The surface we are covering is a helix and the neighboring edge of a β-sheet, on a PilN domain-containing protein from Hyphomicrobiales. A 90-residue minibinder rests its own helices against that helix and runs a loop along the sheet edge. The structures and the changes in binding are all predictions, and nothing here has been measured.

Here is the target: GGQGGGLVAALERRKREVPATVLVLEALSQVLPDDTYVTELQMEGDRVEVAGVSREAAALVRLLEQSRQFAEATFVAPTTRAAGEAGERFHISARILLPMEVAR

And here is the starting binder, our first running best: QEEYYNLAGSFLVEYAKSKALSEESKEKVFEFIKEYSPEAGELFKYFVENISPEFYKRLAKLFHPGAKIIISPEDEKYREEFIEFLKKNQ

Here is the predicted structure of the unmutated complex.
């Protein structure tokens, strides 16, 4: 018989091939510490670039690499500190691991 | 294909920031998104129905008010319309 169709079925199959953006958002929300916020996110294929501000930007690459969801995390530009900001601006690129696992 | 993933994710971020979590607001939001993109609307609906309230709180906290997911210029105007729609329905 026919395959159950439509976007939802295609999305569930694609969770194993290319992670849906929402799963990456969930993973980032679990991995990144509370003193960190995002200003820009770009996702293409199995890669994500995140820009934002953190009180401890230097620790972010390690946190991402220690996670179950990301690997090959690296700063794509030097971190900077703008006058009057309470943290450091960062730009990090990371590979999204498949299948995407949810941390507890 | 990847565009509707990013569009749905972008709408999800804006929805989480808006605190439009009532059942009535959810239905209006689904209708708004489906009118523009049935694929993004179905994806958005799937996520809203399957994601915990705690995730929404973390997502809203994680993304600065001006933060955005990079999407096409064409879709950007719909994100702007969606933001205005959410303000009217909070």

We begin with Gln1Arg/Ile51Val/Leu62Phe, and computed binding goes down. Leu62, in the binder's fourth helix, normally nestles among target Leu28, Ser29, Leu32 and Val38, while Gln1 meets target Arg14 and Ile51 grazes target Val22. A rigid ring may crowd the leucine's site, but the mutant cannot be placed reliably, so the cause stays open.

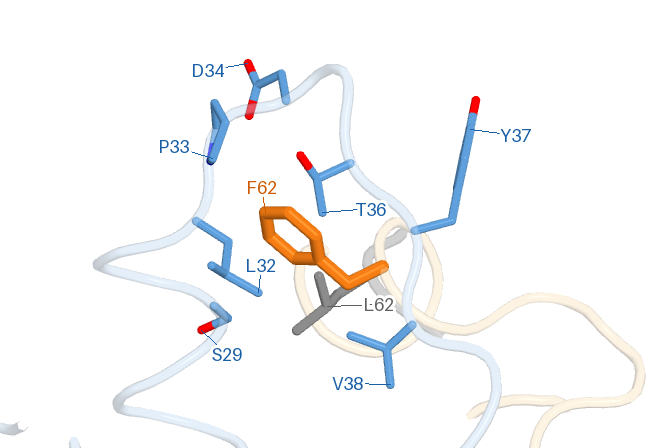
Leu62Phe near target Ser29, Leu32 and Val38, with the old side chain gray, the new one orange and target residues blue. These views use one predicted model apiece and draw its polar contacts as dashes; the text follows the consensus of the predictions, so the two can differ.

Tyr4Phe/Phe47Met/Phe55Tyr is predicted to be neutral. Position 4 moves from target Leu7 to Arg14, Met47 keeps target Val22 and adds Glu26, and Tyr55 hydrogen-bonds to that glutamate's backbone. The binder shifts and gives up other contacts, so gains and losses may cancel. We keep the starting design.

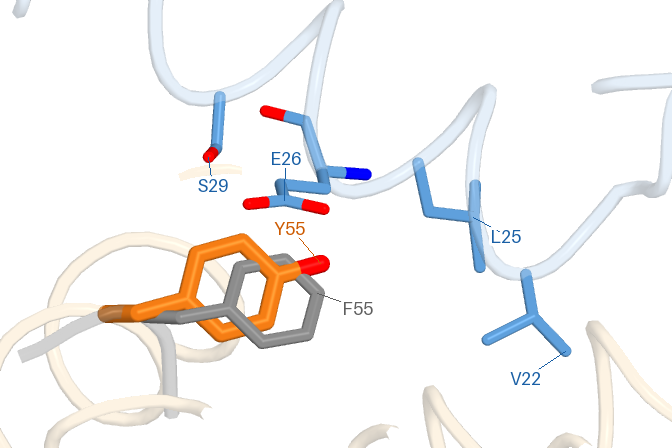
Phe55Tyr beside target Val22, Leu25, Glu26 and Ser29.

Leu12Ile/Val13Arg/Lys68Trp ranks far lower, with no dependable binding mode. In the running best, first-helix residues Leu12 and Val13 touch target Val22 and Leu25 respectively, and Lys68 pairs its backbone with target Thr39 and Leu41. A charged arginine facing leucine is one suspect among the three mutations.

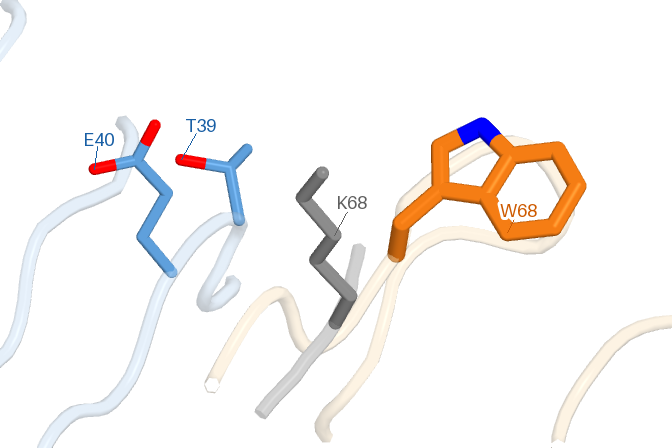
Lys68Trp next to target Thr39 and Glu40.

Val13Lys alone also gives a far poorer predicted binder. Its placement is uncertain, but the valine it replaces lies against target Leu25. Burying a charge there would cost it its surrounding water, which could explain both this result and the arginine's.

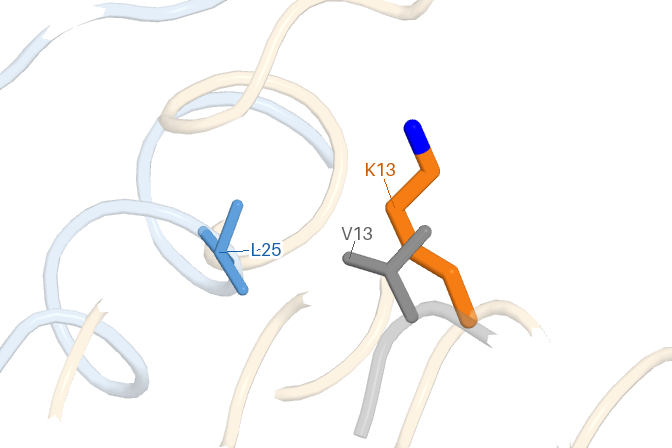
Val13Lys by target Leu25, with the variant overlaid on the earlier pose.

With Asn6Val/Tyr46Phe/Leu59Gly, computed binding drops sharply and no convincing complex emerges. These mutations remove the groups through which Asn6 and Tyr46 can hydrogen-bond to target Thr21 and Lys15, along with the Leu59 side chain that covers target Leu25. Glycine may also loosen the fourth helix. We cannot separate these effects.

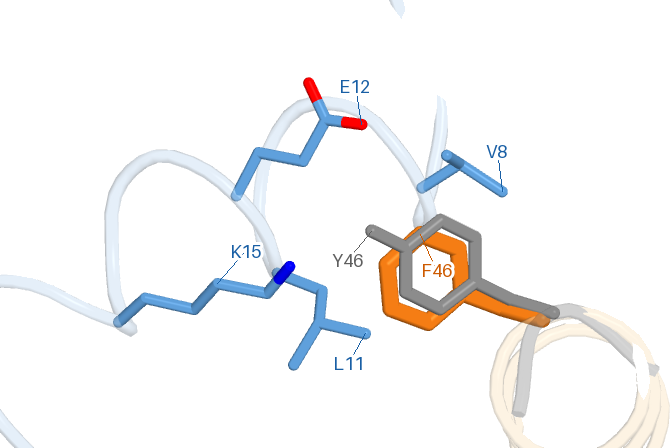
Tyr46Phe superimposed on the earlier pose, near target Leu11, Glu12 and Lys15.

Tyr4Val/Tyr5Pro/Ala20Ile leaves computed binding about level and is not kept. Two first-helix rings lose their packing against target Leu7 and Arg14, while position 20 has no lasting contact either way. A new salt bridge from binder Glu39 to target Arg14 may compensate.

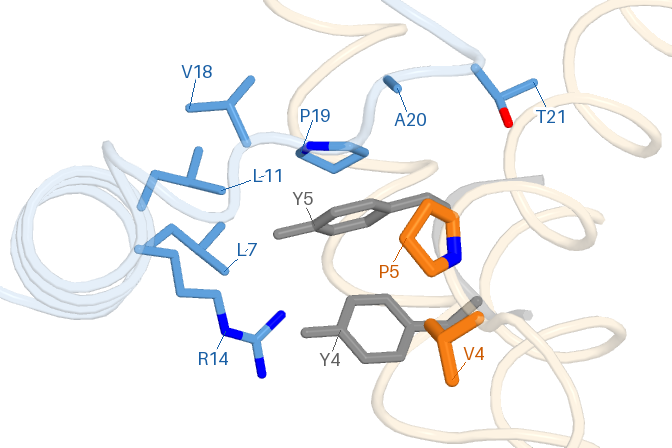
Tyr4Val and Tyr5Pro, with target Leu7, Arg14 and Thr21.

Asp75Gln is predicted to be beneficial and becomes the running best. This fifth-helix position makes no persistent contact with the target, before or after losing its charge. The binder does shift, but the contacts offer no explanation for the gain.

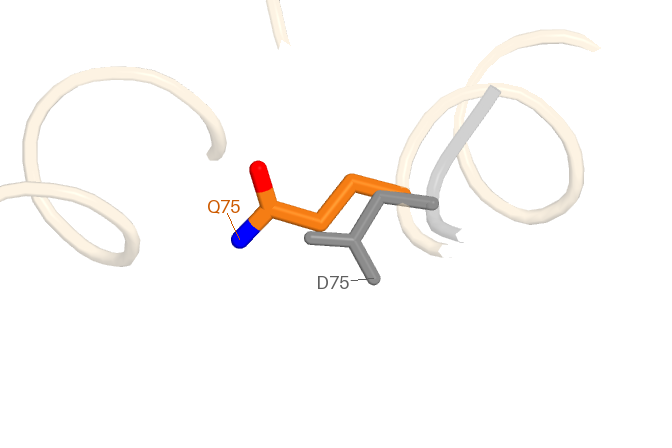
Asp75Gln, with no target residue near enough to draw.

On that background, Tyr46Arg/Arg58Lys/Leu62Met ranks lower. Arg46 reaches target Glu17, and Lys58 hydrogen-bonds to the backbone of target Ser29. Met62, however, loses leucine's packing on target Leu32 and Val38, and contacts near the binder's N-terminus slip. Branched leucine may fill its hollow better, though this design doesn't isolate it.

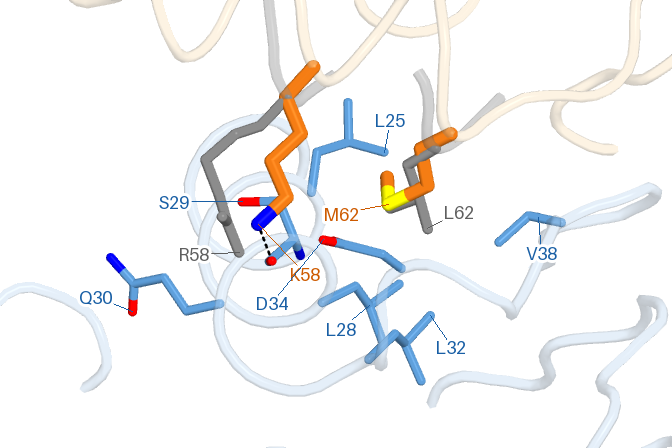
Leu62Met and Arg58Lys among target Leu28, Ser29, Leu32 and Val38.

Ala67Val is computed to be strongly unfavorable, and the complex no longer has a well-defined arrangement. Ala67 sits against target Thr39, between binder residues whose backbones bond to the sheet edge. Valine's extra branching probably leaves too little room for that close approach.

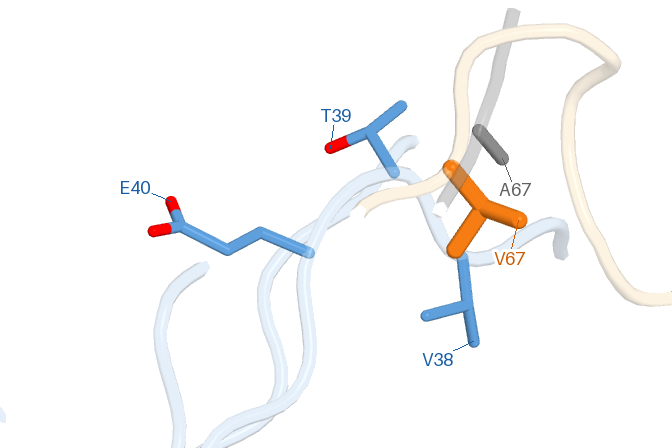
Ala67Val alongside target Val38, Thr39 and Glu40.

Ile70Gly sends computed binding down. This loop position keeps its backbone hydrogen bond to target Leu41 but stops packing on Gln42, and the shifted binder loses hydrogen bonds to target Gly45 and Thr21. In this setting, isoleucine seems to steady the binder's placement.

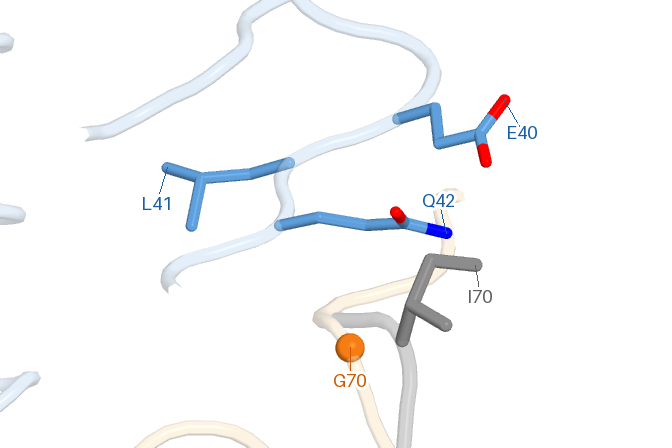
Ile70Gly opposite target Glu40, Leu41 and Gln42.

Glu2Lys/Asn6Ile/Leu59Tyr is predicted to be highly deleterious. Beforehand, Glu2 hydrogen-bonds to the backbone of target Gly45, Asn6 bonds to target Thr21, and Leu59 rests on target Leu25. A reversed charge, a lost amide or an oversized ring could each be responsible, and we have no trustworthy structure to decide among them.

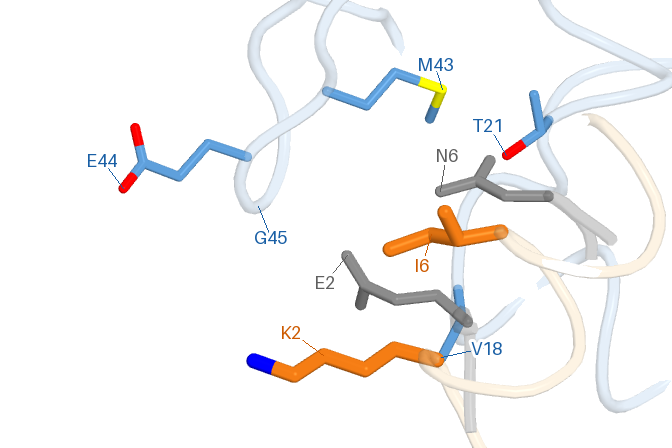
Glu2Lys and Asn6Ile near target Thr21, Met43 and Gly45.

Tyr5Pro/Gly9Ala/Ile69Tyr ranks far higher, and all three mutations join the running best. Pro5 settles on target Met43, leaving the tyrosine's site around Arg14. Ala9 presses on target Leu25, which glycine only skims, while Tyr69 gives up that leucine and keeps target Leu41. As the binder resettles, its Asn6, Leu12 and His64 pick up target Gln42, Leu25 and Thr39 respectively. Alanine plausibly both fills a gap and stabilizes the first helix, but the credit belongs to the set. Recall that the same proline also appears in a neutral design.

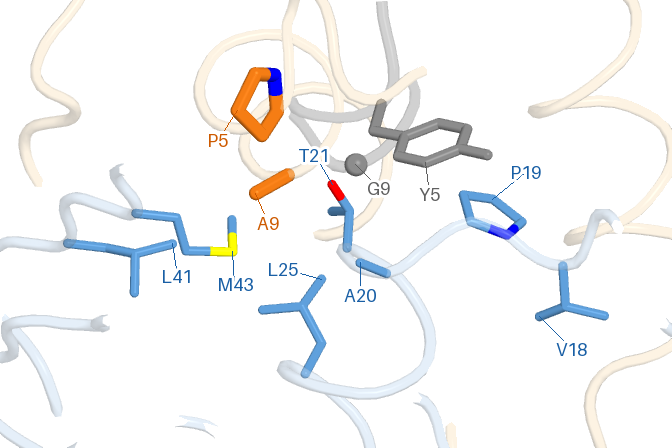
Tyr5Pro and Gly9Ala, with target Thr21, Leu25, Leu41 and Met43.

With Leu43Ile/Ile70Gly, computed binding goes up, and we carry both forward. In the third helix, Ile43 retains the contact with target Pro19, and nearby Tyr46 gains target Val22. Gly70 now only brushes target Leu41 and Gln42. Notice that this glycine is unfavorable by itself in the earlier background. Either Ile43 outweighs its cost, or the repositioned binder depends less on position 70.

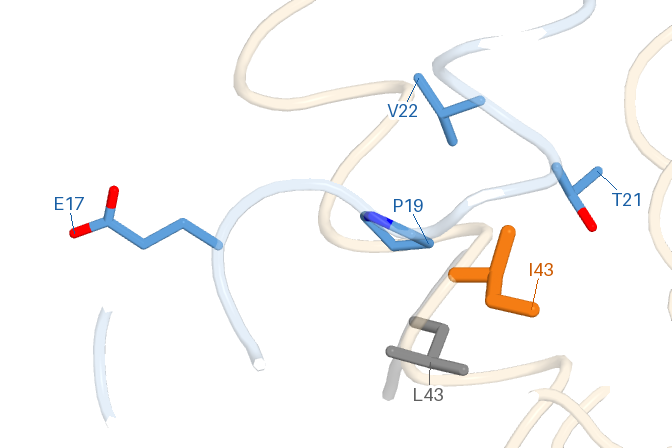
Leu43Ile beside target Glu17, Pro19, Thr21 and Val22.

Glu2Gln/Phe55Tyr/His64Phe makes a much poorer predicted binder. Position 2 loses its hydrogen bonds to target Ala20 and Thr21. Position 64 lets go of target Tyr37 and Thr39 and of its backbone pairing with Val38. Tyr55 does meet target Glu26 in the shifted complex, and since it also occurs in a neutral design, the other two mutations are likelier causes.

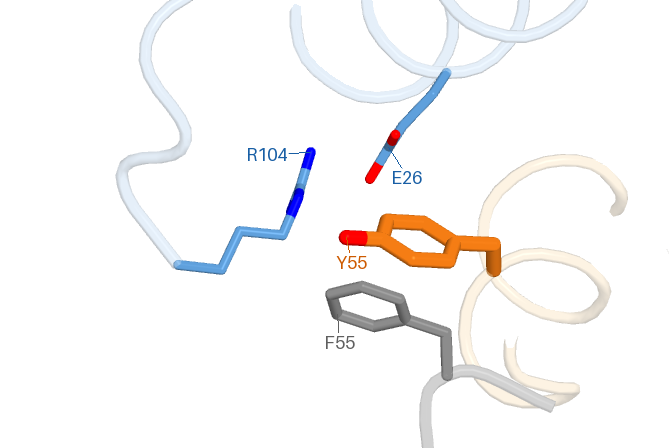
Phe55Tyr near target Glu26 and Arg104, with the old binder overlaid on the new pose.

Pro5Val/Glu27Gln/Ile51Asn is computed to be favorable and takes over as the running best. Val5 stays on target Met43, without the earlier backbone hydrogen bond to Thr21. Asn51, in a loop, drops isoleucine's contact with target Val22, and second-helix position 27 remains off the interface. No new contact accounts for the improvement.

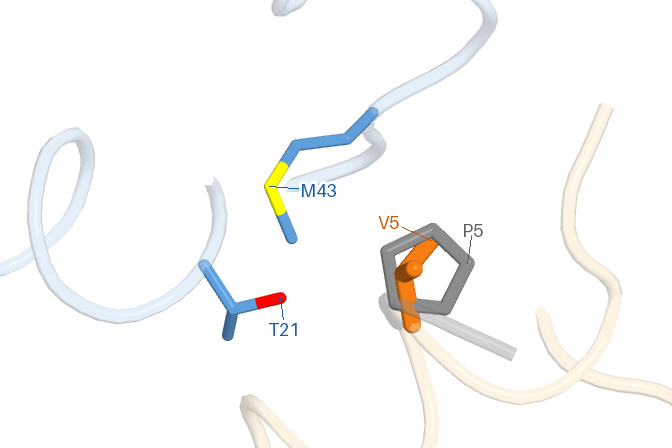
Pro5Val with target Thr21 and Met43.

For Gln1Arg/Leu62Met/Tyr69Gly, computed binding falls steeply, and the binder finds no clear seat. Gln1 has only a glancing contact to lose, whereas Leu62 fills the site between the target's helix and strand, and Tyr69 covers target Leu41. Disturbing these last two together plausibly undermines the hold on the sheet edge.

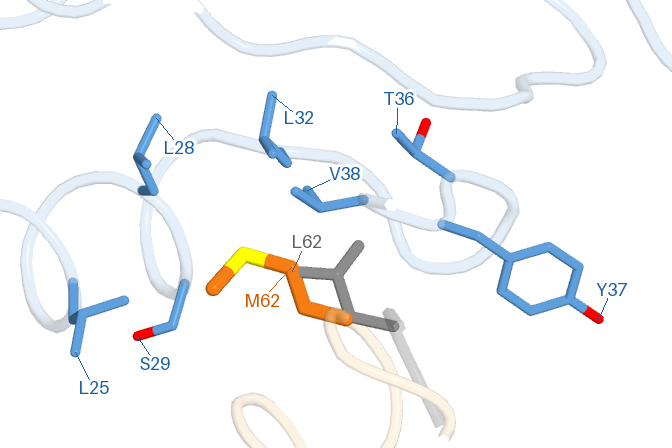
Leu62Met amid target Leu28, Ser29, Leu32 and Val38.

The best design overall therefore carries Tyr5Val/Gly9Ala/Glu27Gln/Leu43Ile/Ile51Asn/Ile69Tyr/Ile70Gly/Asp75Gln. It ranks far above the start in predicted binding, and its interface is modelled with confidence.

Here is its sequence: QEEYVNLAASFLVEYAKSKALSEESKQKVFEFIKEYSPEAGEIFKYFVENNSPEFYKRLAKLFHPGAKYGISPEQEKYREEFIEFLKKNQ

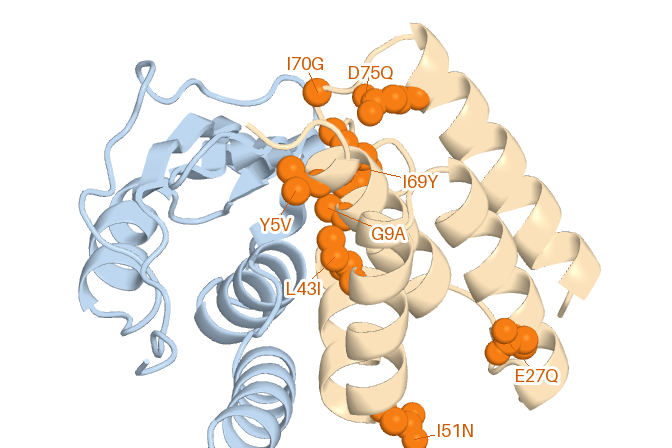
The whole final complex, with the target pale blue, the binder pale orange and side chains that differ from the start as orange spheres.

So what does this target want? The predictions favor a nonpolar cover over its Val22 and Leu25, supplied by binder Leu12, Phe47, Phe55, Leu59 and Phe63, with a small alanine at position 9. They favor leucine at binder position 62, bridging the target's helix and strand. Every design replacing it ranks lower, although always with other mutations present.

Along the sheet edge, they favor backbone pairing from binder His64 and Lys68 to target Val38, Thr39 and Leu41, with alanine at binder position 67 and a substantial side chain, here tyrosine, at 69. Around the rim, binder Val5 and Asn6 offer packing and a hydrogen bond to target Met43, Ile43 and Tyr46 cover target Pro19, and Glu42 forms a salt bridge with target Arg14.

The clearest things to avoid in the binder are positive charge at 13 and added bulk at 67. With less certainty, the predictions also argue against glycine at 59 or 69, tyrosine at 59, and nonpolar replacements for Asn6 or His64. And as position 70 shows, a mutation that ranks lower in one design can still be part of a better predicted binder in another.